# Designing a nanobody against a ribosomal subunit interface protein

The target was the ribosomal subunit interface protein from Bacteriovoracales, or possibly one domain of it.

Target sequence: MKCTITFRNLDHTEALDNKIKTKSEKLTKFLGPEATIKWVCWVEKKKQYAEAIVAHKSNSFIAKAESEDLYKTMDIVLDKISGQIEHAR

Starting nanobody: EVQLVESGGGLVQPGGSLRLSCAASGGLSSIYALGWFRQAPGKEREFVAAISIRTGITAYADSVKGRFTISADNSKNTAYLQMNSLKPEDTAVYYCAKQDDDGGRDWGQGTLVTVSS

Computed backbone of the complex, before any changes:
Amino acid sequence: MKCTITFRNLDHTEALDNKIKTKSEKLTKFLGPEATIKWVCWVEKKKQYAEAIVAHKSNSFIAKAESEDLYKTMDIVLDKISGQIEHAR
Amino acid sequence: EVQLVESGGGLVQPGGSLRLSCAASGGLSSIYALGWFRQAPGKEREFVAAISIRTGITAYADSVKGRFTISADNSKNTAYLQMNSLKPEDTAVYYCAKQDDDGGRDWGQGTLVTVSS
């Protein structure tokens, strides 16, 4: 799965980048290796936000979330996208 | 209820440009995301581009990346697909689709784009 990540007002680190890519791989079971995901992450008023756009052949799936912890935020986004994928079946 | 009406399709020569419009009755502020999809005769519908109305984040299919640009203008309740460097393989009916916060999706009627010499 091709994964791109943008940080709007967060420092970009290799460790953070690798963690995000690893979390995104859970969608490969649903969509296969040809799907793509684009993440944008930012901080606003002490909350950690993330939005992901997933594109696969005939579909796209978009979700956003926020929490106090970026990795938790990303898990929420991925759970939302997984639900959208299941409903599209 | 939000309805989507595509326009701007037509016949264009290879290397040419077109701008597709997707007018959203009921305003873009009620829509989480818009996408463009296309379907060539006898083929499955395929993803072209998407934009989050909330954040402005965009994504593109690899086949159109660098040639197509998706945008939205909330003041005109309209989303756009600027298509440059058009190729015969871009020939298709182009559909606008919306996504609600819950993942619900509605489609426009489509606009035909033909790229031929």
């Amino acid at each position: 799965m091709k994964c791109t990540i943008t940080f709007r007002n967060l420092d970009h680190t290799e460790a953070l980048d690798n963690k995000i890519k690893t979390k995104s791989e859970k969608l490969t079971k649903f969509l296969g290796p040809e799907a793509t995901i684009k993440w944008v992450c930012w901080v606003e008023k002490k909350k950690q936000y993330a939005e992901a756009i997933v594109a696969h052949k005939s579909n796209s799936f978009i979700a956003k979330a926020e929490s106090e912890d970026l990795y938790k935020t990303m898990d929420i986004v991925l759970d939302k996208i997984s639900g959208q994928i299941e409903h599209a079946r | 209820e939000v309805q989507l009406v595509e326009s701007g399709g037509g016949l264009v020569q290879p290397g040419g440009s077109l701008r597709l419009s997707c007018a959203a009755s009921g305003g873009l502020s009620s829509i989480y995301a818009l996408g463009w999809f296309r379907q060539a005769p006898g083929k499955e519908r395929e993803f072209v581009a998407a934009i989050s109305i909330r954040t402005g984040i965009t994504a593109y299919a690899d086949s159109v990346k660098g040639r197509f640009t998706i945008s939205a203008d909330n003041s005109k309740n309209t989303a756009y697909l600027q298509m440059n460097s058009l190729k015969p393989e871009d020939t298709a009916v182009y559909y606008c689709a919306k996504q609600d916060d819950d993942g619900g999706r509605d489609w426009g009627q489509g606009t035909l784009v033909t790229v031929s010499s």

Every structure and binding outcome here was computed rather than measured.

## CDR3 and the target's Ile62 strand

The first design changed Gln99 to Ser and Asp101 to Arg in the binder's CDR3 (numbering is sequential along each chain). Predicted affinity fell sharply. Gln99 had hydrogen-bonded to the backbone of target Ile62, while Asp101 had no steady partner. The variant could not be placed reliably on the target, so contacts could not explain the loss. The starting nanobody remained the running best.

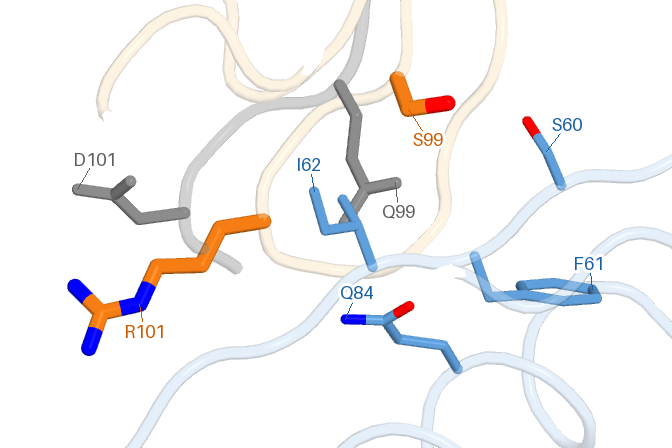
Gln99 to Ser and Asp101 to Arg near target Ile62 and Gln84, with old side chains gray, new ones orange and target residues blue. In every panel, a dashed line is a polar contact in that particular model; a bond that most other predictions lack is treated as absent in the text.

Next came Thr58 to Ser in CDR2 and Gly104 to Asn in CDR3. Predicted binding improved, and both were carried forward. Position 58 kept its backbone hydrogen bond to target Lys38, and position 104 still had no steady contact. Elsewhere, binder Tyr32 settled against target Glu51 and binder Phe47 against target Asn59, although binder Arg54 approached the like-charged target Lys64. The benefit may have been indirect, and neither change could be credited alone.

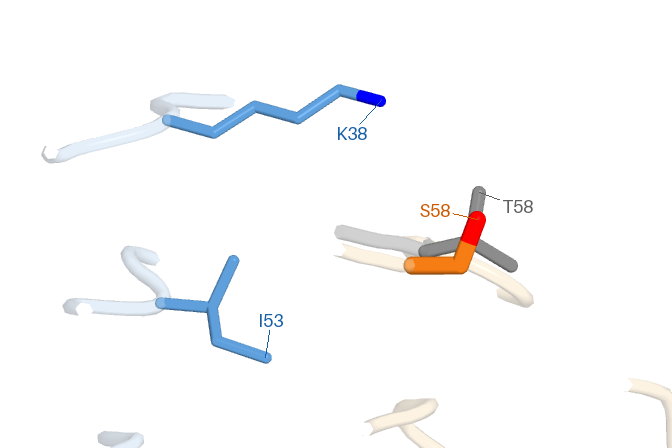
Thr58 to Ser beside target Lys38 and Ile53.

## CDR2 around target Glu51 and Lys38

Changing binder Thr55 to Val was predicted to be harmful. Valine kept the backbone hydrogen bond to target Arg8 and still lay against target Trp42 and Glu51, but the hydrogen bond to Glu51 disappeared. Valine has nearly threonine's shape, with a methyl in place of the hydroxyl, so the hydroxyl was probably what suited this acidic spot. Thr55 stayed.

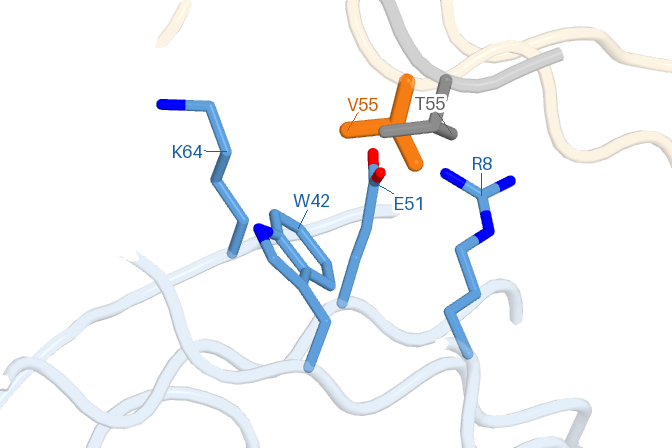
Thr55 to Val among target Arg8, Trp42, Glu51 and Lys64.

Binder Ser58 to Gly was expected to reduce affinity and was dropped. The backbone bond to target Lys38 survived, so the contacts offered no explanation. Glycine's extra flexibility may have made this stretch costlier to hold in place.

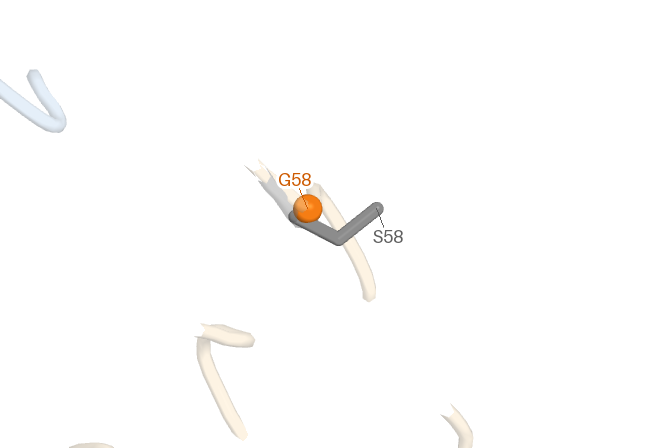
Ser58 to Gly, with no target residue near enough to draw.

With binder Ser52 to Gln, predicted binding was greatly reduced. Serine had hydrogen-bonded to target Glu51, and the variant had no trustworthy docked position. A longer side chain plausibly did not fit where a short hydroxyl already reached its partner. Ser52 was retained.

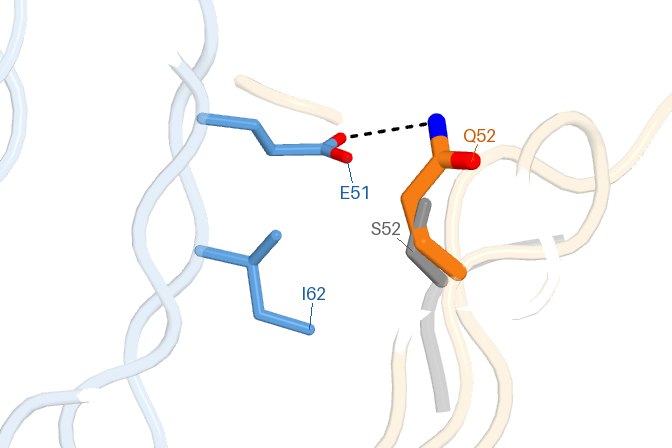
Ser52 to Gln next to target Glu51 and Ile62.

## CDR3 between strand and helix

The next design changed binder Gln99 to Ser alone. Predicted affinity rose, making this the running best. The hydrogen bond to the backbone of target Ile62 was lost, and serine found no steady partner. However, binder Asp101 gained a salt bridge with target Lys80 and a backbone hydrogen bond to target Gln84. In the framework, Glu46 met target Ser58, and Lys65 no longer sat near the like-charged target Lys2.

The smaller residue may have let CDR3 settle differently. The result also pointed to Arg101 as the likely problem in the first design, though the backgrounds differed.

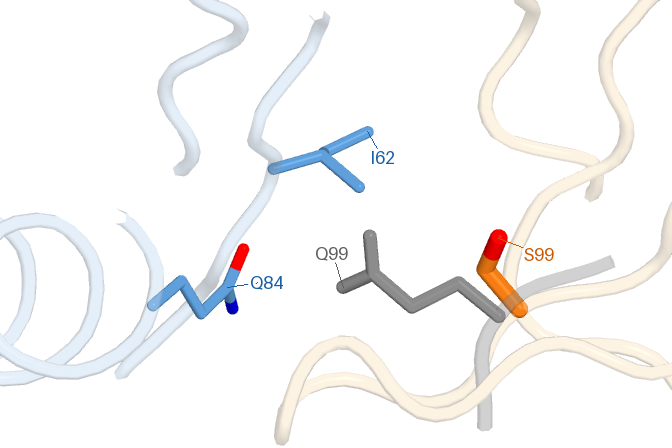
Gln99 to Ser with target Ile62 and Gln84.

## CDR2 on the target's strands, and the neighboring loops

Ala59 to Trp, in CDR2, was predicted to be strongly deleterious and was discarded. Alanine's methyl had rested against target Ile53. No reliable complex emerged with tryptophan, suggesting that its large ring had no room against the strand.

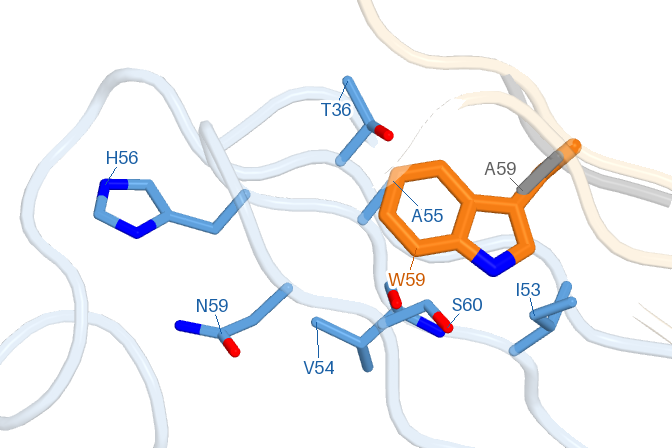
Ala59 to Trp, laid onto the earlier design's pose, near target Ile53, Ala55 and Ser60.

Binder Ser52 to Asn was then paired with Ser58 to Thr. Predicted affinity fell steeply, and both serines stayed. Ser52 had bonded to target Glu51 and the backbone of Ser58 to target Lys38, but the variant's placement was too uncertain to read. The outcome fitted a tight space at position 52, without isolating that change.

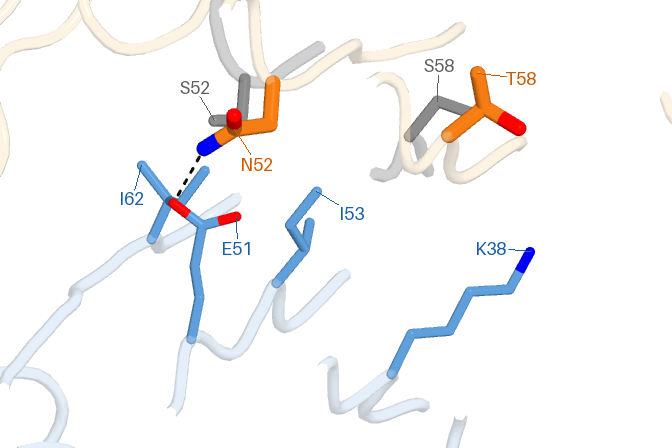
Ser52 to Asn and Ser58 to Thr near target Lys38, Glu51, Ile53 and Ile62.

Ile57 to Ser in CDR2, with Gly103 to Leu in CDR3, reduced predicted binding. Isoleucine had covered target Lys38, Trp39, Val40 and Ile53, a patch that serine only grazed. Leu103 added packing against target Phe61 and Gln84, but binder Tyr32 lost its hold on target Glu51. The new packing apparently did not repay the losses, and neither change was kept.

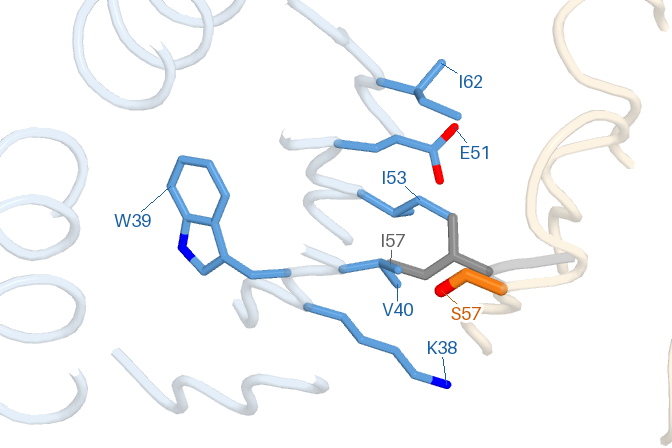
Ile57 to Ser over target Lys38, Trp39, Val40 and Ile53.

Binder Ser58 to Thr and Asn104 to Gly restored two starting residues. The pair was predicted to be very harmful and was not adopted. The backbone bond to target Lys38 persisted, and position 104 had no steady partner either way. Yet binder Tyr32 lost its hydrogen bond and packing with target Glu51, and binder Glu46 left target Ser58, again suggesting an indirect effect.

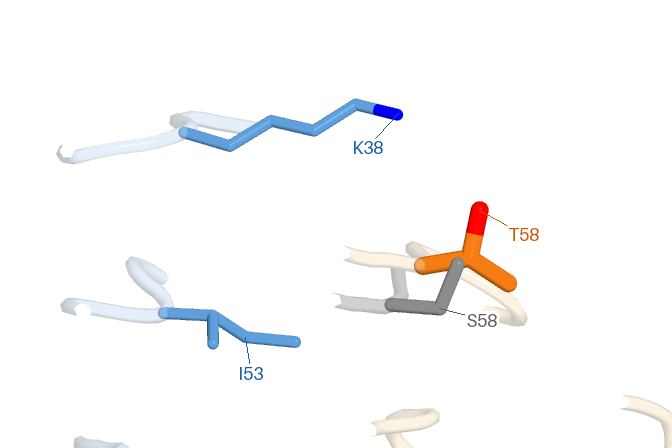
Ser58 to Thr beside target Lys38 and Ile53.

Another design combined Ala33 to Ile in CDR1 with Ala50 to Trp and Ile57 to Gln in CDR2. It was expected to reduce affinity greatly, so the running best stood. Ile33 kept alanine's contact with target Ile62. Trp50 also reached that residue and hydrogen-bonded to target Ser60, Gln57 bonded to target Glu51, and binder Asp101 engaged target Lys64. Meanwhile, binder Tyr32 lost target Ala63 and the Lys64 backbone. The added bulk may have disturbed the fit despite creating contacts.

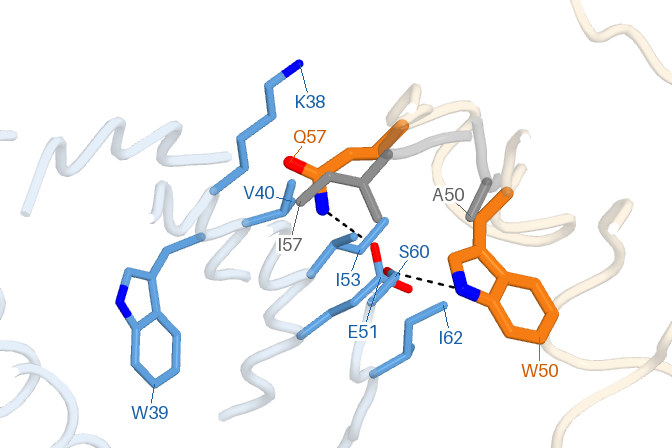
Ile57 to Gln and Ala50 to Trp with target Val40, Glu51, Ile53, Ser60 and Ile62.

Ala50 to Trp was also tried with Thr55 to Pro and Asp101 to Glu in the binder. Predicted affinity fell, and all three were set aside. Trp50 lay against target Ile53 and Ile62 and bonded to Ser60. Proline, which has neither a backbone NH nor a hydroxyl, lost the hydrogen bonds to target Arg8 and Glu51.

Glu101 paired with target Lys64 but approached the like-charged target Glu66, while binder Asp102 took over the links to target Lys80 and Gln84. Binder Tyr32 again lost the Lys64 backbone. The earlier valine result made Pro55 a plausible contributor.

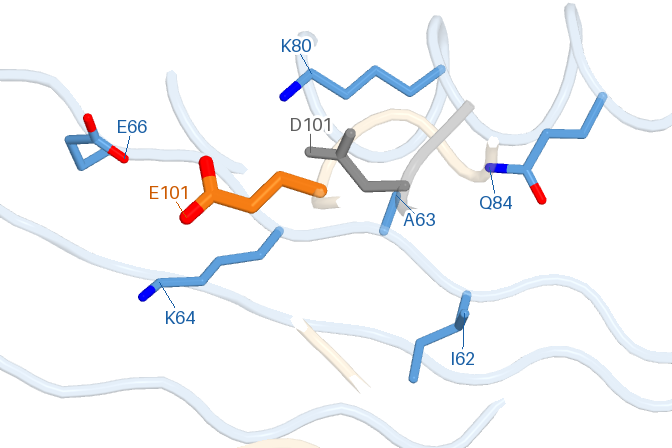
Asp101 to Glu among target Lys64, Glu66, Lys80 and Gln84.

## CDR3 near target Gln84 and His87

Three CDR3 changes came together: Asp101 to Glu, Asp102 to Arg and Arg105 to Lys. They were predicted to be beneficial and entered the running best. Glu101 kept the backbone bond to target Gln84 but not the salt bridge with target Lys80. Arg102 leaned against target His87, whereas aspartate had only brushed Gln84. Lys105 retained the bond to the backbone of target Ser60.

Framework Phe37 gained contact with target Ser58 and Asn59, and framework Phe47 a backbone bond with target Lys57, although binder Tyr32 lost target Glu51 and Ala63. Longer reach toward the helix and a better-seated framework may both have helped, but no single change was isolated.

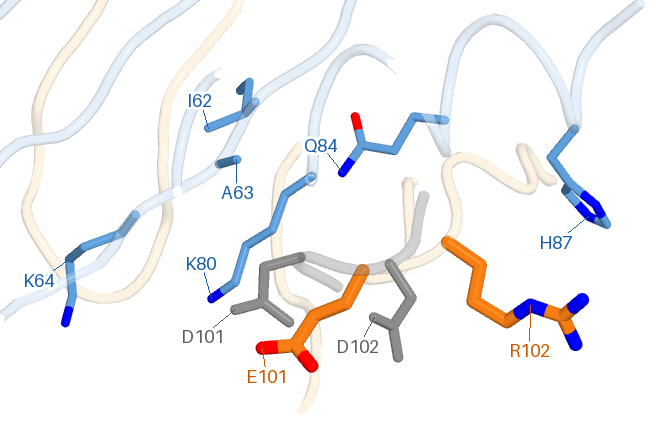
Asp101 to Glu and Asp102 to Arg near target Lys80, Gln84 and His87.

## CDR2 and CDR3 across the binding face

Binder Ile57 to Leu with Arg102 to Tyr was predicted to be deleterious and was not kept. In the running best, Ile57 now touched target Arg8, Val40, Trp42 and Glu51. Leucine traded Arg8 and Trp42 for target Lys38, Ala52 and Ile53, while Tyr102 only skimmed target His87. Either the altered branching or the looser helix contact could have been responsible.

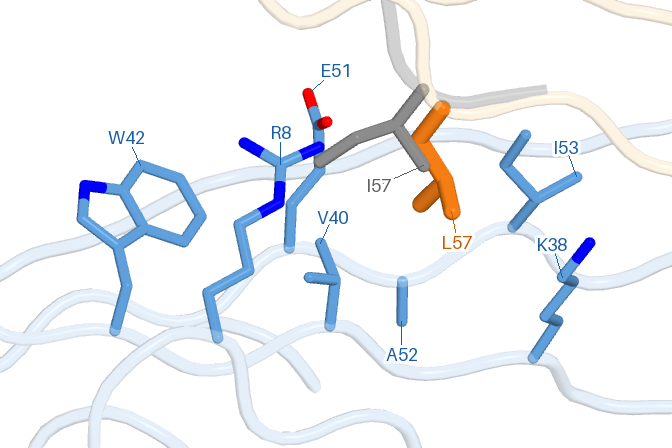
Ile57 to Leu among target Arg8, Val40, Trp42, Glu51 and Ile53.

With binder Ile57 to Met, Glu101 to Ser and Asn104 to His, predicted binding was much reduced, leaving the running best as it was. Like leucine, methionine spread along the strands but left target Arg8 and Trp42. Ser101 preserved the backbone bond to target Gln84. Target His87 lost both its packing with binder Arg102 and a hydrogen bond that Asn104 had by then formed, which may have added to the cost.

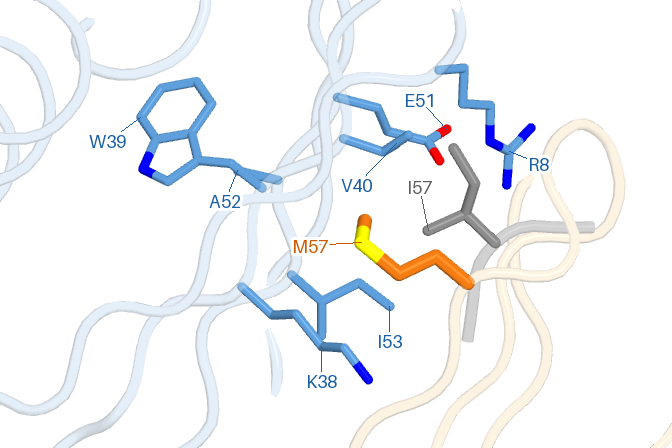
Ile57 to Met with target Arg8, Lys38, Val40, Glu51 and Ile53.

Arg54 to Glu, in CDR2, was predicted to be roughly neutral and was not carried forward. Arginine had no steady contact, whereas glutamate formed a salt bridge with target Lys64. The attraction may have been offset by the cost of removing water from both charges.

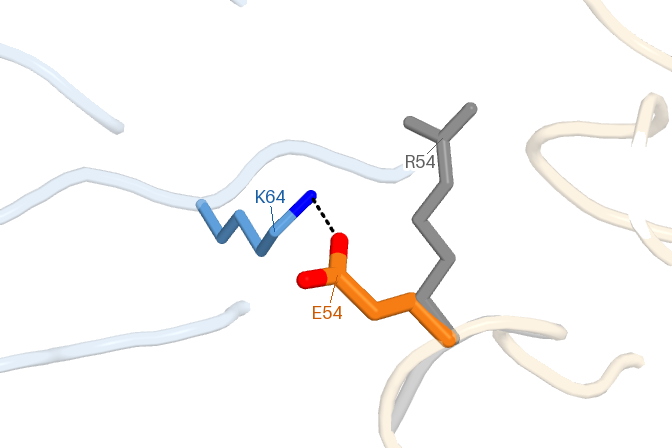
Arg54 to Glu beside target Lys64.

## What this target wants from a binder

The overall best design carried Thr58 to Ser, Gln99 to Ser, Asp101 to Glu, Asp102 to Arg, Gly104 to Asn and Arg105 to Lys. Its predicted binding was far better than the starting nanobody's, and its interface was modelled with confidence.

Final sequence: EVQLVESGGGLVQPGGSLRLSCAASGGLSSIYALGWFRQAPGKEREFVAAISIRTGISAYADSVKGRFTISADNSKNTAYLQMNSLKPEDTAVYYCAKSDERGNKDWGQGTLVTVSS

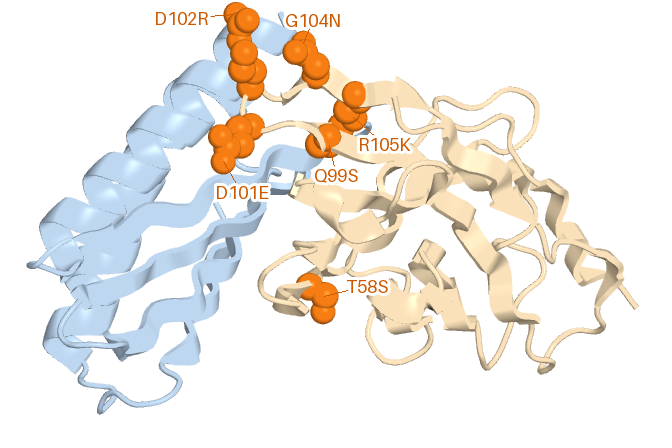
The whole final complex, with the target pale blue, the binder pale orange and side chains that differ from the start as orange spheres.

In CDR2, the predictions favored small hydroxyl residues, Ser52 and Thr55, facing target Glu51, along with serine at 58 and a small Ala59 against target Ile53. Hydrophobic, branched Ile57 appeared to suit target Val40 and Trp42, although it was never changed alone.

Binder Tyr32 and Ala33 covered target Ile62. Framework Phe37 and Phe47 supplied aromatic packing around the target's Lys57–Ser58 loop, and framework Asp62 paired with target Lys2. In CDR3, the predictions favored a small Ser99 and the combination of Glu101, Arg102, Asn104 and Lys105, which made polar and packing contacts with target Gln84, His87 and Ser60.

The predictions argued against enlarging binder positions 52 or 59, removing the hydroxyl at 55, placing glycine at 58 and, probably, placing arginine at 101. Both designs with tryptophan at 50 also fared worse, though other changes came with it. New contacts alone did not reliably raise predicted affinity.